Side-chain choices in a minibinder against a Bacillales metallophosphoesterase

A strand tyrosine sits at the centre of the binding site on this Bacillales metallophosphoesterase. A 63-residue minibinder pairs a strand with its backbone and lays a helix against its side chain. The structures and binding effects described here are predicted by computation, and none has been measured.

Target sequence: MITNQKISLSNIVSQGEGIIVSDMGGEKVMLSITKGKYFNLGEMGGEIWDLMKGTIEVKQIISVLESIYQVDQEECEEQVLTFLSQLYDHELIKINY

Starting binder: RPNDPMALVAVALRGFIKDPEVEEPARQAWEVVDSGKIDLGRLKEILEMLHAAYKKYARRVAQ

Backbone model:
Amino acid sequence: MITNQKISLSNIVSQGEGIIVSDMGGEKVMLSITKGKYFNLGEMGGEIWDLMKGTIEVKQIISVLESIYQVDQEECEEQVLTFLSQLYDHELIKINY
Amino acid sequence: RPNDPMALVAVALRGFIKDPEVEEPARQAWEVVDSGKIDLGRLKEILEMLHAAYKKYARRVAQ
Repeated sequence: MITNQKISLSNIVSQGEGIIVSDMGGEKVMLSITKGKYFNLGEMGGEIWDLMKGTIEVKQIISVLESIYQVDQEECEEQVLTFLSQLYDHELIKINY
Repeated sequence: RPNDPMALVAVALRGFIKDPEVEEPARQAWEVVDSGKIDLGRLKEILEMLHAAYKKYARRVAQ
């Protein structure tokens, strides 16, 4: 009950600042200076990350993934919202109000 | 091992991994940060070294 989903479909999101990024063997890896942490987002997480180079609605992220992959819509939404909430908790992304 | 298409791995650079190959690039990252000069090119090289070292470490621990 501590973790509620902090990101909703109607939110607009973007990449946070101060993050060093590299593509390594198809995986997106990152170093956060402010958090002192290494992150590996994997391949699909890396694609989601790249969509957030500009501001983007969460709904649009999901739509793009559904156009590329044959995935169940409900499952995709759930996984994307969970993943984005994790990135937000690590201060890797911003919510644009 | 991965049925997790969107799994996030997050690893602290200080005090969490006791492996010399991981500790060295982690130390170098902190040296750059502590210098007050943010050299993005150097930090990217260090990140790539961290990734290589961490993948190696993770495979050994999983075995």

The tyrosine is target Tyr38. Binder Val11 makes a backbone hydrogen bond with it, while Val9 and Leu13 do likewise with target Asn40 and Gly36. The binder's second helix covers the target's strands, and its N-terminal loop reaches the target's helices. Each design is compared with the parent sequence, meaning the best so far, and a mutation is kept only if it ranks better.

The first design changes binder Ala7 to Val, at a loop position that only grazes target Asn40 and Leu41. The mutation is predicted to be tolerated, without gain. Valine makes the same marginal contact, so its extra methyl groups apparently find little to cover.

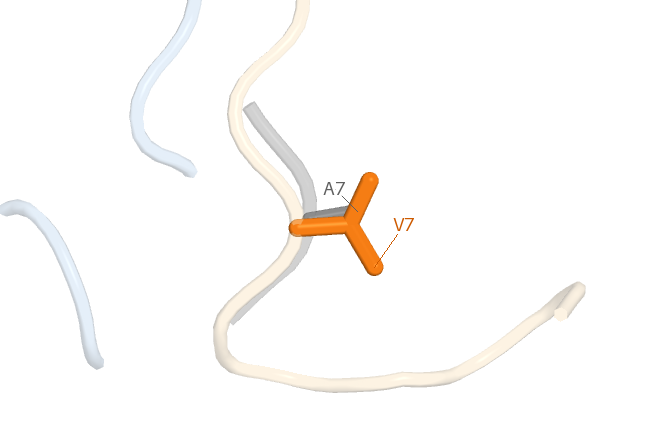
Ala7 to Val, with no target residue near enough to draw, in the close-up colours of gray for the old side chain, orange for the new and blue for the target. In every panel, a dashed line is a polar contact in that particular model; some don't hold up in repeat predictions, and the text doesn't count them.

Binder Ala10, in the strand, rests on target Phe39. With Ala10 to Ile, the design ranks about level with the parent sequence. Isoleucine also reaches target Lys37 and His90, but this wider contact brings no evident benefit, and alanine stays.

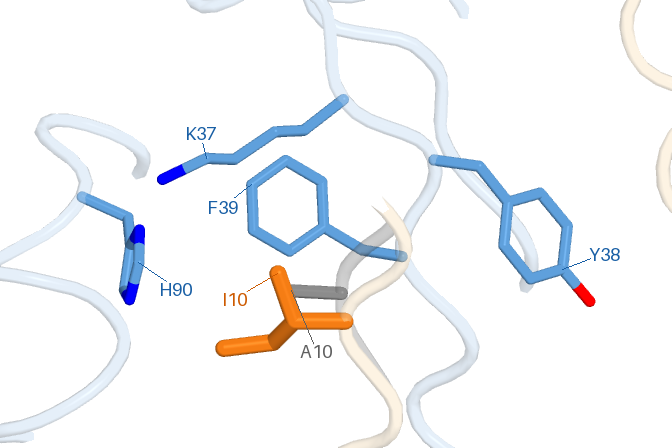
Ala10 to Ile, with target Lys37, Tyr38, Phe39 and His90.

Arg1 to Ser alters the binder's N-terminus, which has no stable contact with the target. The design ranks better, and Ser1 enters the parent sequence. Serine makes no lasting contact either, so the contacts do not explain the gain.

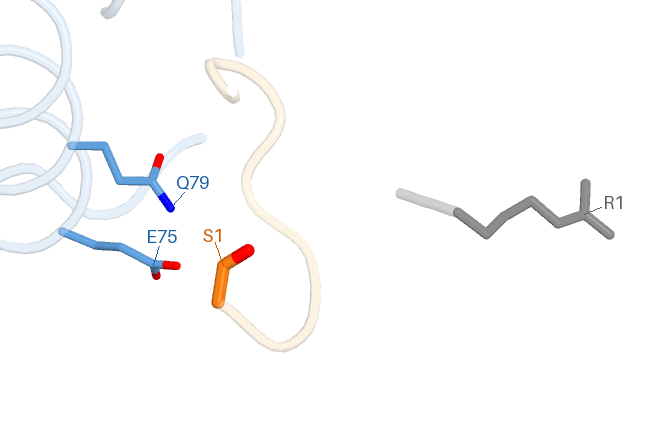
Arg1 to Ser, with the old binder overlaid on the new pose and target Glu75 and Gln79 drawn.

Binder Leu13, in the loop after the strand, touches target Leu31, Gly36 and Lys37 in addition to making its backbone bond. On changing Leu13 to Tyr, the modelled interface deteriorates sharply. Tyrosine retains these contacts, but binder Trp30 loses target Gly36. A rigid ring may fit this corner less well than a branched aliphatic chain and disturb its neighbours.

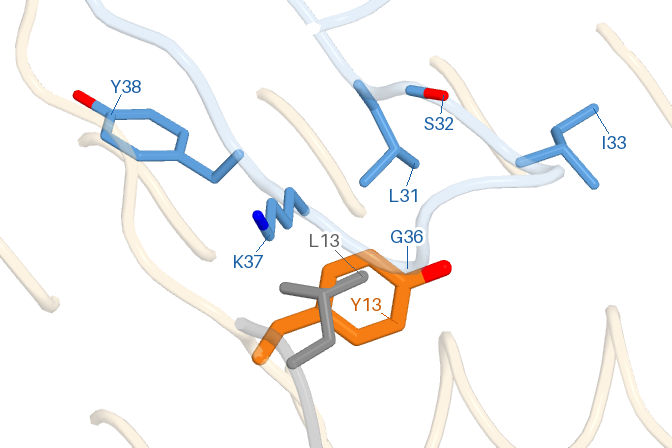
Leu13 to Tyr, with target Leu31, Ile33, Gly36 and Lys37 among the residues drawn.

Ala12 to Gln lengthens a binder strand residue that just brushes target Gly36 and Lys37. The ranking hardly moves. Glutamine lies against Lys37 while binder Leu13 loses target Leu31, possibly an even trade, and the mutation is not kept.

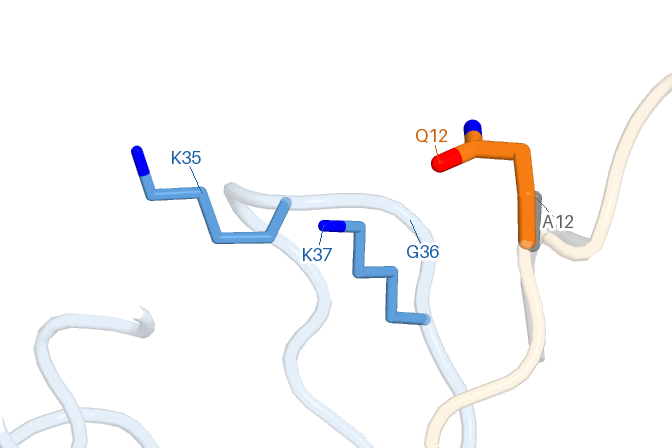
Ala12 to Gln, with target Lys35, Gly36 and Lys37.

Binder Leu47, on the second helix, sits among target Ile20, Val21, Val29, Met30, Leu31 and Tyr38. The design with Leu47 to Asn is predicted to bind far worse. It cannot be placed on the target with confidence, so its contacts are unknown. The likely cause is that a polar amide gives up hydrogen bonds to water on entering this hydrophobic patch and gains little in return.

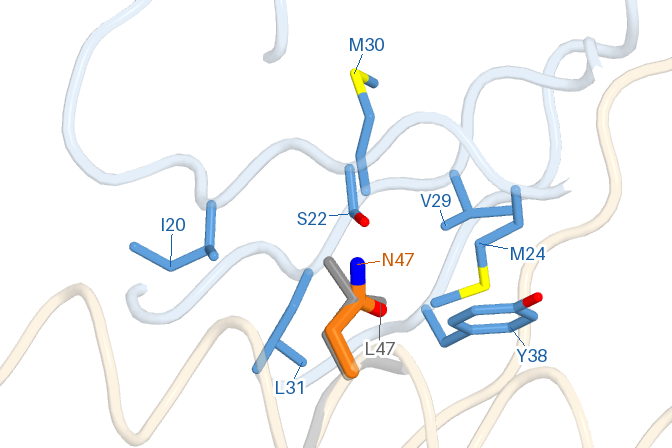
Leu47 to Asn, with target residues including Ile20, Val29, Met30, Leu31 and Tyr38.

In the binder's N-terminal loop, Met6 lies against Met44, Ile48, Gln79, Val80 and Phe83 of the target's helices. Met6 to Tyr is predicted to be neutral. Tyrosine keeps Met44, Ile48 and Gln79 but lets go of Val80 and Phe83, which suggests that exact packing here matters little.

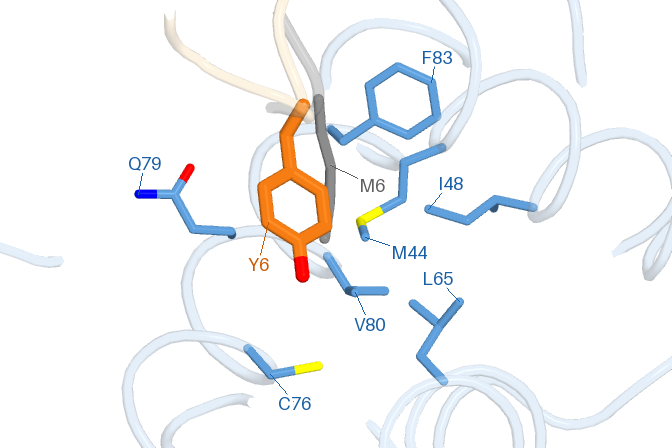
Met6 to Tyr, with target residues including Met44, Ile48, Gln79, Val80 and Phe83.

Ala29 to Phe enlarges a residue on the binder's first helix that has no consistent target contact. The modelled interface improves, and Phe29 joins Ser1 in the parent sequence. The ring reaches target Leu31, Ile33 and Gly36. Binder Leu47 picks up target Ser22, while binder Leu13 and Val33 lose target Leu31 and Ile33, respectively. Phenylalanine probably covers this nonpolar surface more fully than those residues did.

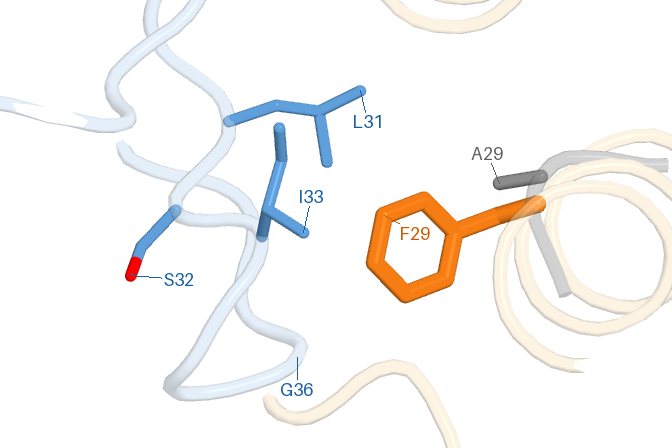
Ala29 to Phe, with target Leu31, Ser32, Ile33 and Gly36.

Binder Ala12 still only skims target Gly36 and Lys37, and Ala12 to Asp puts a negative charge there. The design ranks alongside the parent sequence, which is retained. Aspartate stays at the fringe and forms no salt bridge with Lys37. Elsewhere, binder Arg14 gains a hydrogen bond to the backbone of target Lys35 and binder Leu8 loses target Phe83, changes that may offset each other.

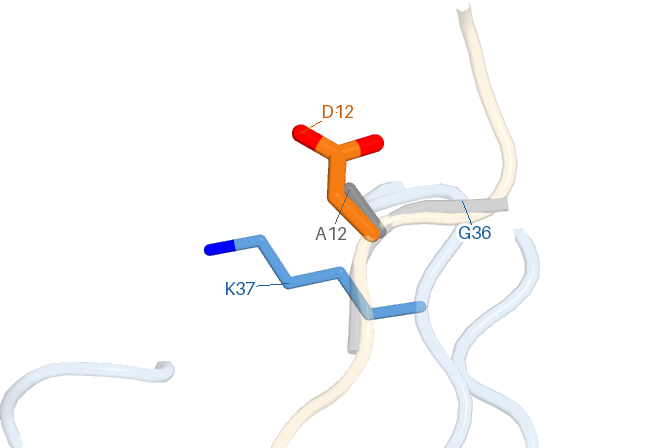
Ala12 to Asp, with target Gly36 and Lys37.

Ala10 to Met places a flexible chain where the binder's alanine meets target Phe39. Predicted binding is essentially unchanged. Like isoleucine, methionine adds target Lys37 and His90. The strand may depend mainly on its backbone pairing, with alanine already sufficient here.

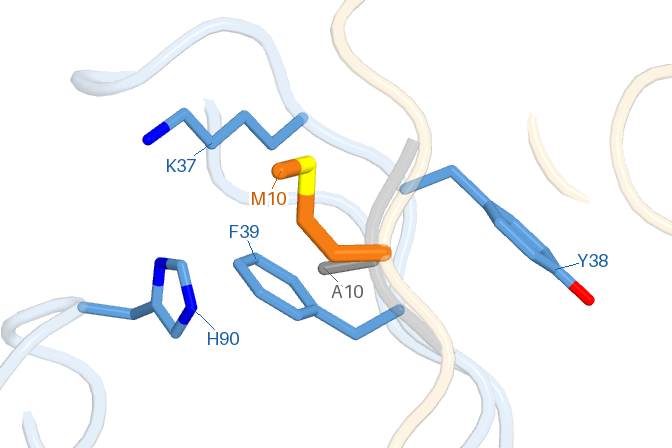
Ala10 to Met, with target Lys37, Tyr38, Phe39 and His90.

Met6 to Asp swaps the binder side chain that spans target Met44, Ile48, Gln79, Val80 and Phe83 for a short, charged one. The mutation is predicted to be tolerated. Aspartate holds no steady contact, and binder Pro5 also loses target Met44. Despite its extent, the methionine's packing seems to contribute little to the ranking.

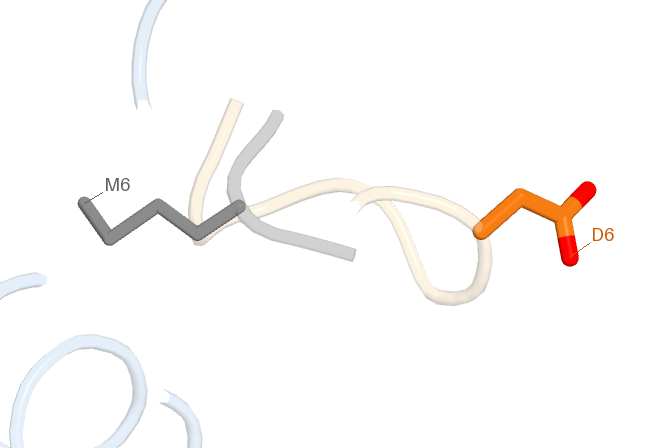
Met6 to Asp, with the old binder overlaid on the new pose and no target residue near enough to draw.

On the second helix, binder Leu43 touches target Ile20 and Ile33. Leu43 to Lys is predicted to be severely damaging. Lysine meets the same isoleucines and binder Leu40 gains Ile20, but packing is lost between binder Val9 and target Asn40 and between binder Leu50 and target Tyr38. A charge beside nonpolar side chains is probably costly and may shift the binder.

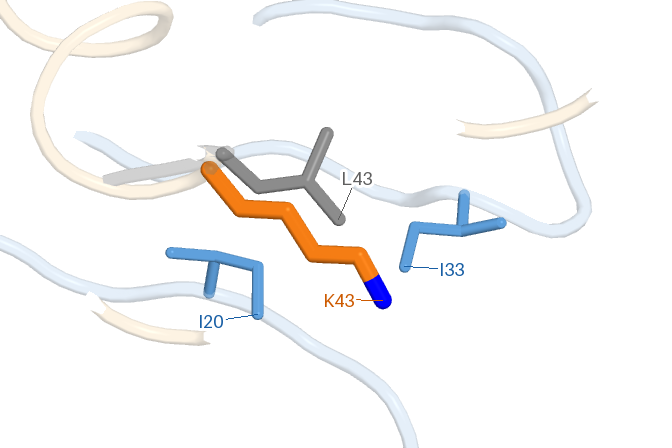
Leu43 to Lys, with target Ile20 and Ile33.

Met6 to Phe offers a nonpolar ring to the helical patch around target Met44 and Phe83, where the binder's methionine lies. The design ranks about the same. Phenylalanine preserves the methionine's contacts and adds target Leu65, while binder Leu8 loses Phe83. This again suggests a permissive position.

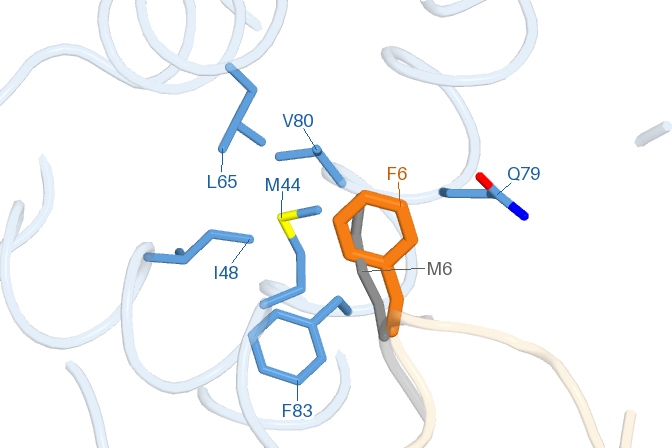
Met6 to Phe, with target Met44, Ile48, Leu65, Gln79, Val80 and Phe83.

In the current parent sequence, binder Leu13 touches target Gly36 and Lys37 and bonds to the Gly36 backbone. With Leu13 to His, the design ranks far worse. Histidine keeps only Lys37, and the backbone bond disappears. Farther away, binder Met6 loses target Met44 and Ile48, and binder Leu8 loses target Leu41. As with tyrosine, a ring seems to fit poorly, here perhaps unsettling the whole segment.

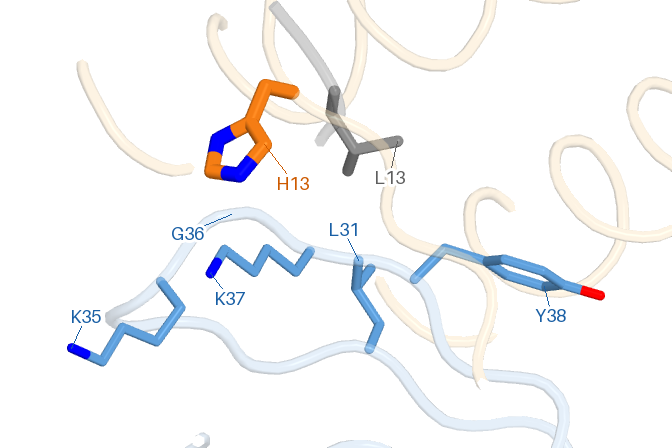
Leu13 to His, with target Leu31, Lys35, Gly36, Lys37 and Tyr38.

Met6 to Trp brings the largest side chain to the binder position facing target Met44, Ile48, Gln79, Val80 and Phe83. The modelled interface neither improves nor deteriorates appreciably, and methionine stays. Tryptophan gains target Leu65 and Cys76 but gives up Phe83. The loop can apparently accommodate very different side chains.

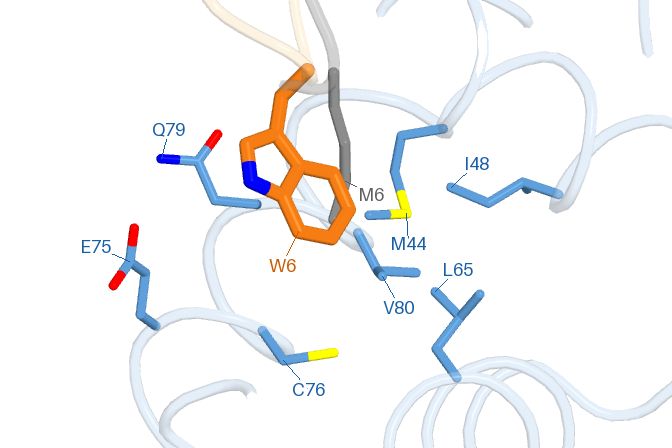
Met6 to Trp, with target residues including Met44, Ile48, Leu65, Cys76, Gln79 and Val80.

Binder Ala52, on the second helix, has no persistent contact with the target. Ala52 to Ile is predicted to be advantageous, and it is kept. Isoleucine reaches target Met24, which binder Glu48 and His51 already touch, and probably extends the hydrophobic cover over that methionine.

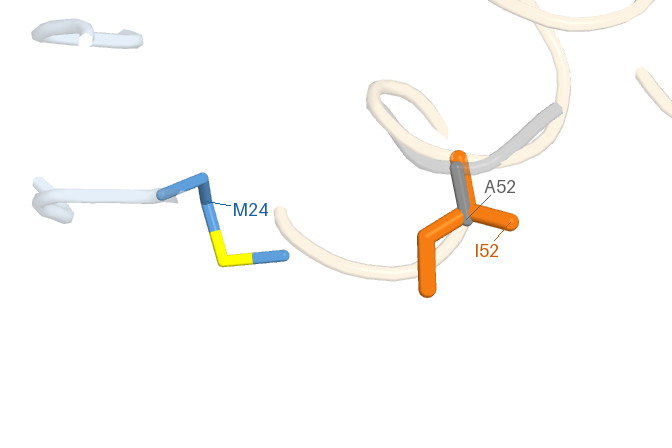
Ala52 to Ile, with target Met24.

The best design overall combines Arg1 to Ser, Ala29 to Phe and Ala52 to Ile. It ranks far better than the starting binder, and its interface is predicted with confidence.

Final binder: SPNDPMALVAVALRGFIKDPEVEEPARQFWEVVDSGKIDLGRLKEILEMLHIAYKKYARRVAQ

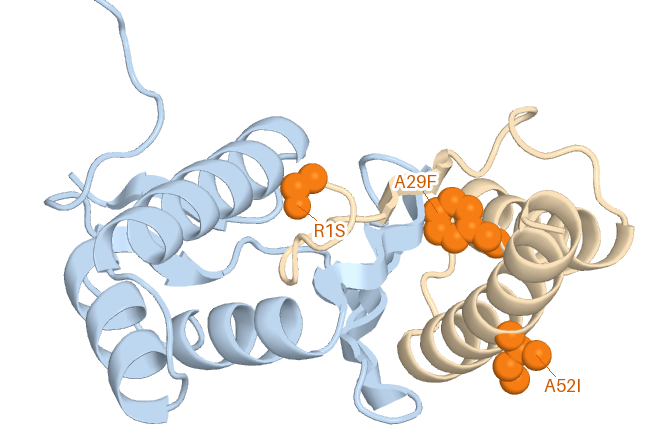
The whole final complex, with the target pale blue, the binder pale orange and the side chains that differ from the start as orange spheres.

The predictions favor a binder that covers the target's strands with well-fitted nonpolar side chains. Leucine is preferred at binder position 47, over target Ile20, Val29, Leu31 and Tyr38; at position 43, against target Ile20 and Ile33; and at position 13, beside target Gly36. Binder Phe29 and Ile52 extend this cover, and serine is favored over arginine at position 1 for reasons that remain unclear. The best design also retains the backbone pairing of binder Val9 and Val11, hydrogen bonds from binder Glu48 and His51 to target Ser22 and Tyr38, and a salt bridge from binder Lys55 to target Glu27, although these positions are not mutated here.

The changes to avoid, by prediction, are a polar residue such as asparagine at binder position 47, a charged one such as lysine at 43, and tyrosine or histidine at 13. Binder positions 6, 7, 10 and 12 accept every substitution tried without improving, so added contacts there are not in themselves a reason to expect tighter binding.